# Designing a minibinder against the transcriptional regulator YbiH

The target is YbiH, a TetR family transcriptional regulator from Enterobacteriaceae.

Target sequence: MPIFLAKGEKFRPHAEKAERLFSQPAPDRDAIRELILLACKNMIMLLTQEDTVNLSKFISREQLSPTSAYQLVHEQVIDPLHTHLTRLVAAYTGCDANDTRMILHTHALLGEVLAFRLGKETILLRTGWPQFDEEKAELIYQTVTCHIDLILHGLTQRSLD

Starting binder: FSIEDMRLMNFAMLSLAHIGKELRKIPDSILDSDDKKDRAKILKAIKIGIKKGREFFDEINAQ

The two are predicted to dock like this:
């Protein structure tokens, strides 16, 4: 079996679940939560892989001195990801996805994930870990999941106030 | 939020993965360079990654 087909097949059940849920008039909040967490897990697993070290270097450099290369990545990749994650968070919390504050909350939530990319060396030194591996990526995911649930709960309670 | 929003997120994630694979082929000396030819090589690798991500996304959705 080709490696790309195997990787693609793990996304298929998720896409089919999303189709079923969003053909309903009122999407299930538990399903929305699972989609948010799955997006975060995919980003953590991607960012802890060796395949993405150079992507990390590129993004970090472009944040300081943006060029047309970053504009392309933003338009084709980052903007869709950030925009649609904001819509998921807004749907879960009962808020307006176009509200700047929701954009900022989503950006901060993504900061939970990105902290382990941008602060990788600090974490390795503080824990004594020689590197990130699958076990360490799972520990990071469990920590981030705990934080995301607390944030989503808090944002939901504020919207009800 | 709609099924199309979810599909766009999936495409974005696949694109990131393929951009990562293409940029892994680029030596550090090029990644760190300010030279216009080196920056053009990085841009080309990014375009190839996006193209491969789109091809893989289309393959999955075509069943």
């Amino acid at each position: 079996m080709p490696i790309f087909l195997a990787k693609g097949e793990k996304f298929r059940p998720h896409a089919e679940k999303a189709e079923r849920l969003f053909s309903q008039p009122a999407p299930d909040r538990d399903a929305i939560r699972e989609l948010i967490l799955l997006a975060c897990k995919n980003m953590i697993m991607l960012l802890t892989q060796e395949d993405t070290v150079n992507l990390s270097k590129f993004i970090s450099r472009e944040q300081l001195s943006p060029t047309s290369a970053y504009q392309l990545v933003h338009e084709q990749v980052i903007d869709p990801l950030h925009t649609h994650l904001t819509r998921l968070v807004a749907a879960y919390t009962g808020c307006d996805a176009n509200d700047t504050r929701m954009i900022l909350h989503t950006h901060a939530l993504l900061g939970e994930v990105l902290a382990f990319r941008l602060g990788k060396e600090t974490i390795l030194l503080r824990t004594g870990w020689p590197q990130f591996d699958e076990e360490k990526a799972e520990l990071i995911y469990q920590t981030v999941t705990c934080h995301i649930d607390l944030i989503l709960h808090g944002l939901t309670q504020r919207s009800l106030d | 939020f709609s099924i199309e929003d979810m599909r766009l997120m999936n495409f974005a994630m696949l694109s990131l993965a393929h951009i990562g694979k293409e940029l892994r082929k680029i030596p550090d000396s090029i990644l760190d360079s300010d030279d216009k030819k080196d920056r053009a090589k990085i841009l080309k690798a990014i375009k190839i990654g996006i193209k491969k991500g789109r091809e893989f996304f289309d393959e999955i959705n075509a069943q």

All structures and binding effects here are computed predictions, not measurements.

## Around target K57 and H84

After D28E, the binder is predicted to bind about as before. Position 28, on the binder's second helix, forms a salt bridge with target K57 as either aspartate or glutamate. The flexible lysine can presumably reach both, and the starting design remains the incumbent.

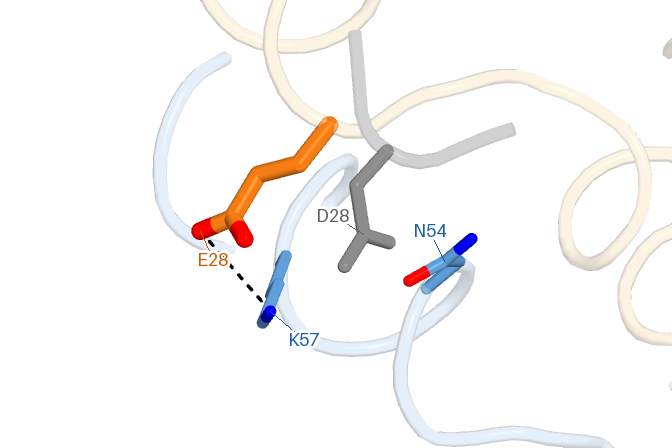
D28E beside target N54 and K57, with the old side chain gray, the new one orange and target residues blue. Throughout, dashed lines are the polar contacts of just the one model drawn; the discussion ignores those that don't recur across predictions.

The M9E+I42V substitutions enhance predicted affinity. On binder helix 1, M9 lies against target H84 and L88, while E9 touches H84 and A39. On helix 3, the smaller V42 keeps the contact with target F58. Binder F1 and D5 lose their contacts with H84, so the gain has no obvious structural explanation, and neither change can take the credit alone. Both are carried forward in the new incumbent.

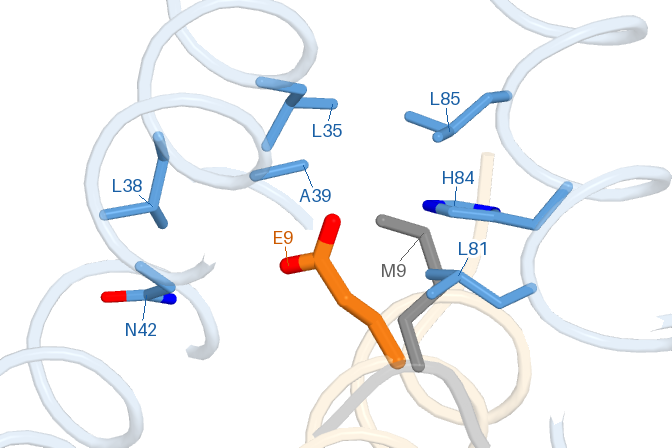
M9E among target residues including A39, N42, L81 and H84.

## Near target F11

F57Q: a better binder, by prediction. This helix 3 position has no lasting target contact before or after. Elsewhere, binder N10 and I60 now meet target F11 and binder I50 reaches target V77, while binder L23 leaves target L55. Replacing the bulky ring may let the helices settle differently. This mutant becomes the incumbent.

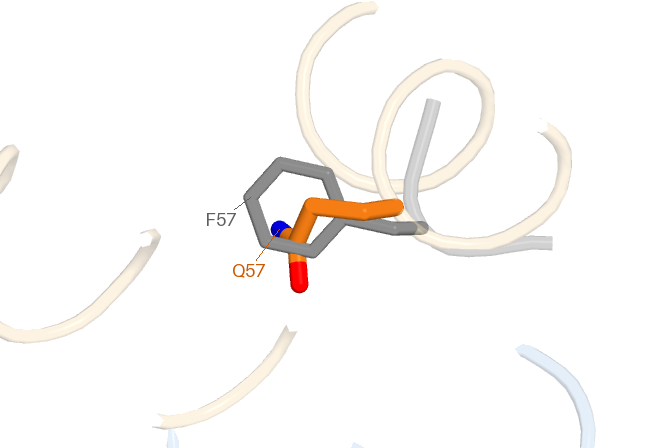
F57Q, with no target residue near enough to be drawn.

Against this target, N10R has no predicted effect. On binder helix 1, N10 touches target F11, whereas arginine finds no stable partner. That contact appears dispensable, and the incumbent stays.

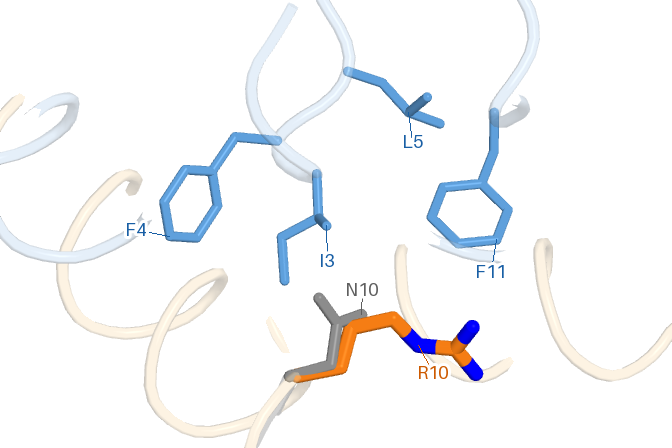
N10R with target I3, F4, L5 and F11.

## The hydrophobic surface around target V77 and L81

The expected effect of I50M on affinity is detrimental. From binder helix 3, I50 rests against target L72, Q76 and V77, and methionine loses V77. The compact, branched isoleucine probably fits this helical surface better than a long, flexible chain, even though both are hydrophobic. I50 is retained.

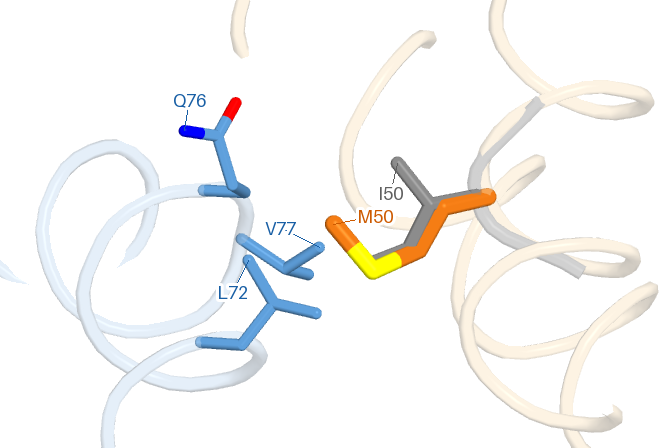
I50M facing target L72, Q76 and V77.

After M13F, modelled binding is about the same. M13, on binder helix 1, contacts target N42, M43 and L81. Phenylalanine keeps these and adds A39, so the site seems to have room for a ring without rewarding it. The incumbent keeps methionine.

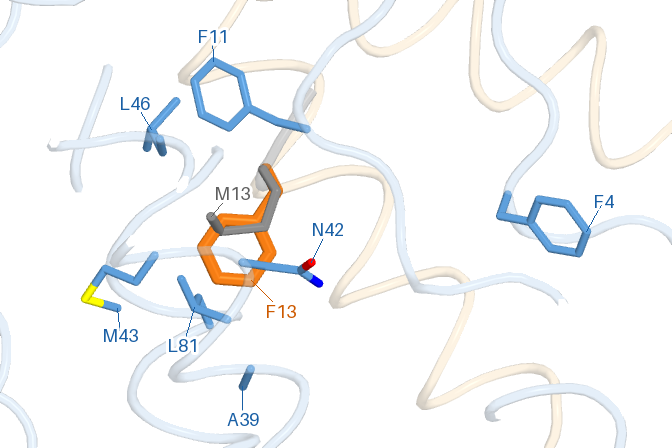
M13F among target residues including A39, N42, M43 and L81.

## The target's N-terminal region

The F56D substitution is neutral with respect to predicted affinity. F56, on binder helix 3, only grazes target K7, and aspartate makes no persistent contact. A nearby lysine is evidently no guarantee of a salt bridge. The change is not kept.

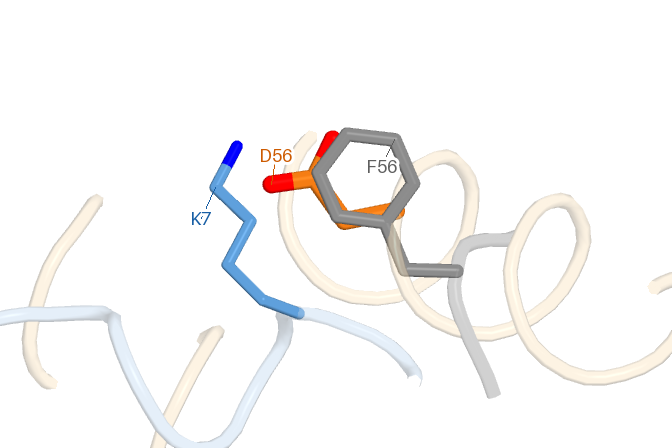
F56D near target K7.

I60Y: no change in computed binding. Near the end of binder helix 3, isoleucine's contact with target F11 gives way to a hydrogen bond from tyrosine to target E19. The interactions may offset each other, or both may matter little. The incumbent stands.

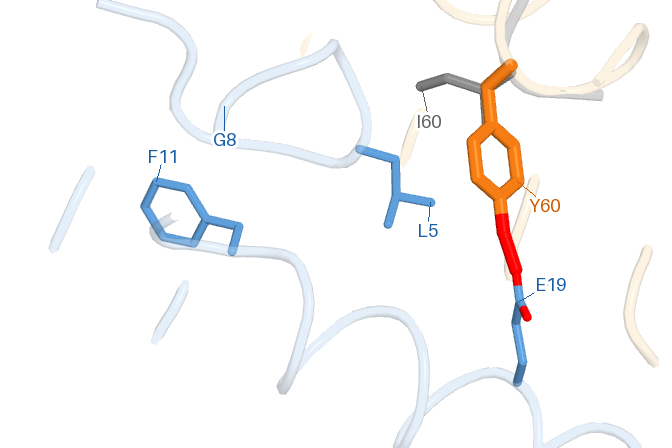
I60Y with target L5, G8, F11 and E19.

## From target R61 to V73

For binding to YbiH, D34K is predicted to make no real difference. D34, in the binder loop before helix 3, forms a salt bridge with target R61, while lysine merely brushes target S65. Binder S33 also loses its backbone hydrogen bond to R61. New salt bridges, from binder R39 to target E62 and from binder E59 to target K7, may compensate for the charge reversal. D34 stays.

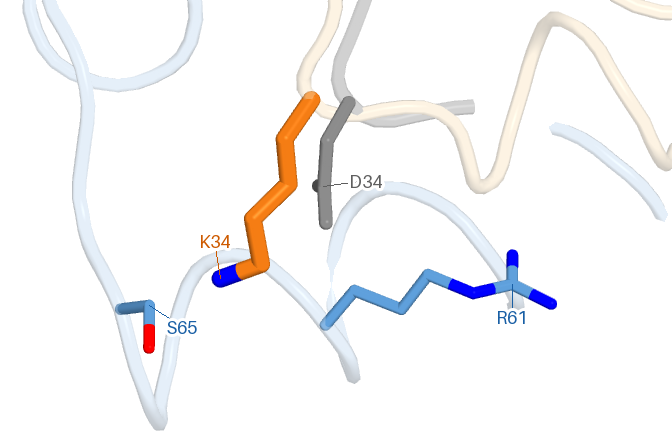
D34K beside target R61 and S65.

The effect of R39Y on predicted affinity is detrimental. In the incumbent, R39 on helix 3 just skims target T67. Tyrosine sits more fully against it, so added contact alone is clearly not enough. One possibility is that a flexible, charged residue suits this polar edge near target E62 better than a rigid ring, but the contacts do not settle it. The mutant is dropped.

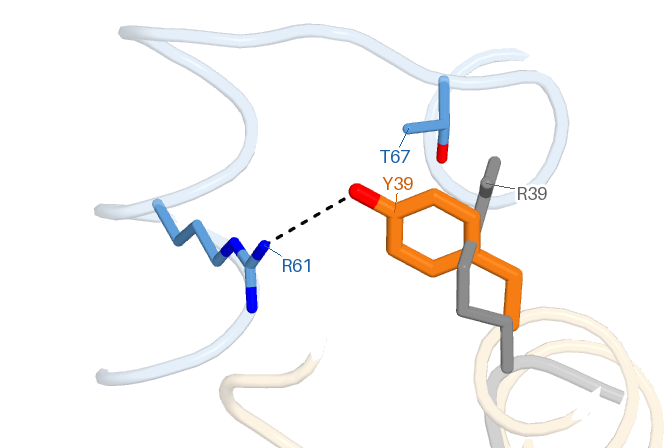
R39Y beside target R61 and T67.

After I46A, the binder is predicted to bind tighter. I46, on binder helix 3, presses against target F58 and V73, whereas alanine makes only glancing contact with L72 and V73. Meanwhile, helix 1 adjusts: binder L8 meets target H84 and binder I19 meets target L55, although binder M6 and R24 give up some contact.

A plausible reading is that less bulk at position 46 lets the rest of the interface seat better. Binder E9 also gains a hydrogen bond to H84, but that bond appears in neutral and worse mutants too, so it is a weak explanation. I46A joins the incumbent.

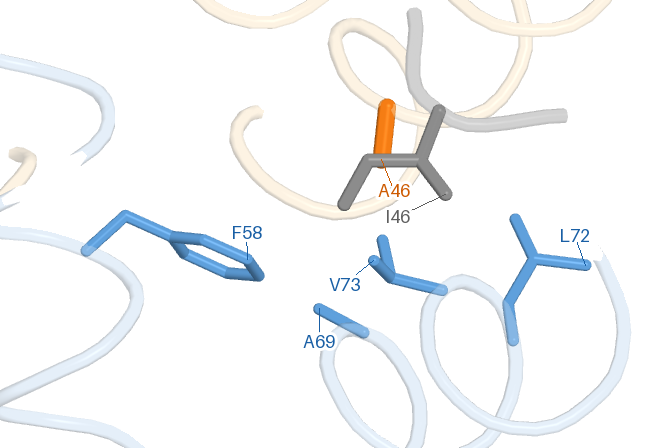
I46A facing target F58, A69, L72 and V73.

## Binder helix 1 and the N-terminus

The F1M+D5Q substitutions sharply reduce predicted affinity. The binder's terminal F1 lightly touches target F22, and D5 on helix 1 lies against target H84. Neither replacement holds a target contact, and the binder shifts on the target. Binder E9 loses both its packing and its hydrogen bond with H84, and binder L16 leaves target L46. This end may help position the whole helix, though the damage cannot be assigned to either change alone. Neither is kept.

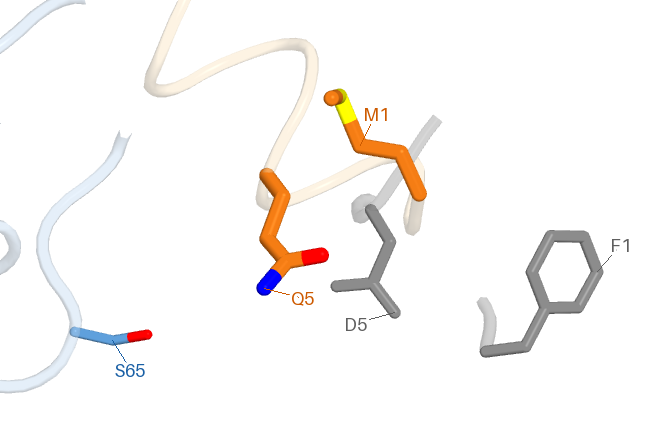
F1M+D5Q with target S65, the old binder superimposed on the new pose.

M13F+L14I: no expected change in binding. F13 again adds target A39 to methionine's contacts, while neighboring binder position 14 has no steady partner as leucine or isoleucine. This agrees with M13F alone, and the incumbent is unchanged.

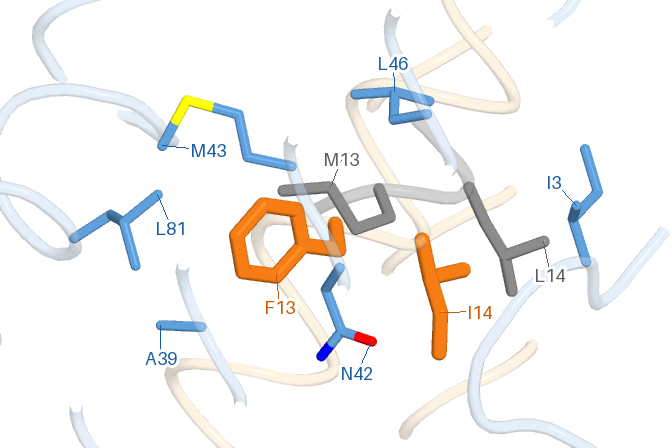
M13F+L14I with target residues including A39, N42, M43 and L81.

Against YbiH, D5L is computed to be unfavorable. Both side chains touch target H84, so the contacts do not explain the loss. Aspartate may suit the histidine's surroundings, or stabilize the start of helix 1, where negative charge complements the helix dipole. Either idea also fits the mutant containing D5Q, which removes the same charge. D5 stays.

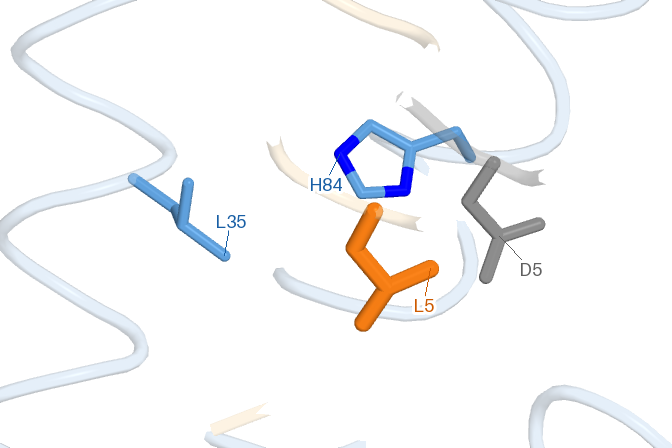
D5L near target L35 and H84.

## The edges of the interface

No effect on affinity is expected from Q63L. The binder's C-terminal glutamine scarcely reaches target G8. Leucine rests against it and adds a backbone hydrogen bond with target R12. Chain ends tend to be mobile, which may limit the value of such contacts, and the change is left out.

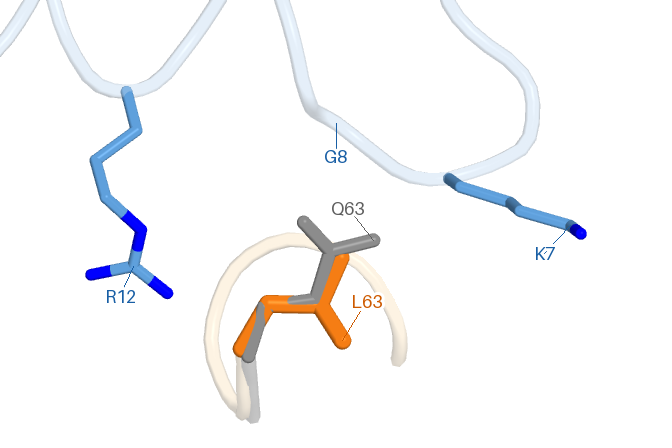
Q63L with target K7, G8 and R12, the old binder superimposed on the new pose.

After L23F+R24F, the binder is expected to bind as before. At the end of binder helix 1, F23 preserves leucine's backbone hydrogen bond to target N54 and its contacts with N54 and F58. It also reaches target L55, which binder I19 loses, so this may be an even trade. Binder position 24 touches target D51 either way. The incumbent remains.

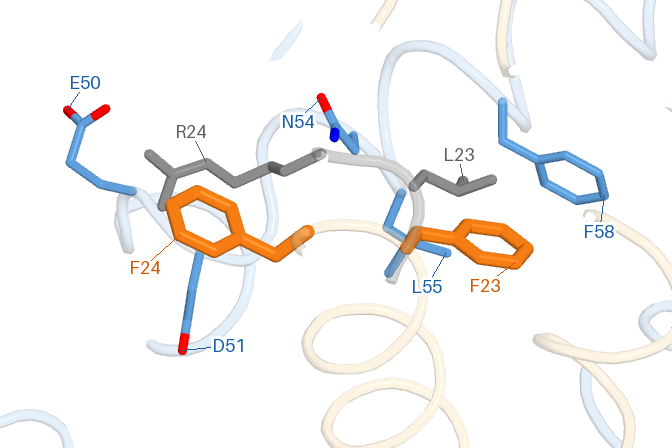
L23F+R24F with target E50, D51, N54, L55 and F58.

The I3H+L43Y substitutions are predicted to be neutral for affinity. On binder helix 1, I3 has no stable target contact and histidine only grazes target E19. On helix 3, Y43 keeps leucine's contacts with target A69 and L72 and adds S68. These additions seem too peripheral to help, and neither change is carried forward.

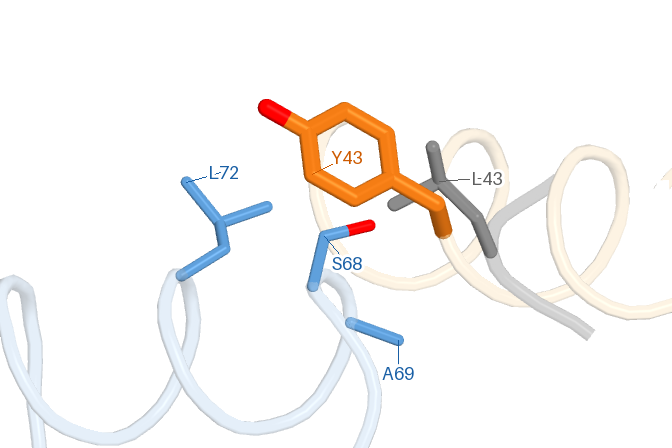
L43Y beside target S68, A69 and L72.

## The whole interface

The best design carries M9E+I42V+I46A+F57Q, and its predicted binding is far better than that of the start.

Final binder: FSIEDMRLENFAMLSLAHIGKELRKIPDSILDSDDKKDRAKVLKAAKIGIKKGREFQDEINAQ

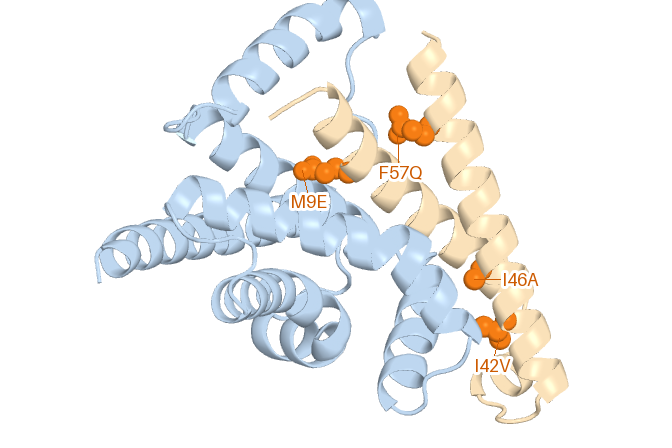
The final complex, with the target pale blue, the binder pale orange and side chains that differ from the start as orange spheres.

The predictions favor a largely hydrophobic face on binder helix 1. There, A12, M13, L16, I19 and L23 cover target M43, L46, L55, F58, V73, V77 and L81. Of these binder positions, only 13 and 23 are varied, and both accept phenylalanine without an evident gain. Near target H84, the favored design is acidic, with binder D5 retained and E9 arriving together with V42.

On binder helix 3, fit appears to matter more than size. The predictions favor branched I50 against target L72 and V77, a small alanine at 46, and glutamine over phenylalanine at 57, away from direct contact. Binder V42 suffices to reach target F58. At the polar edge, binder D28 and D34 pair with target K57 and R61, although position 28 tolerates glutamate and position 34 even tolerates lysine.

The changes to avoid, by prediction, are methionine at binder position 50, tyrosine at 39, leucine at 5 and especially F1M+D5Q. Extra contacts at the rim or the binder's C-terminus bring little predicted benefit.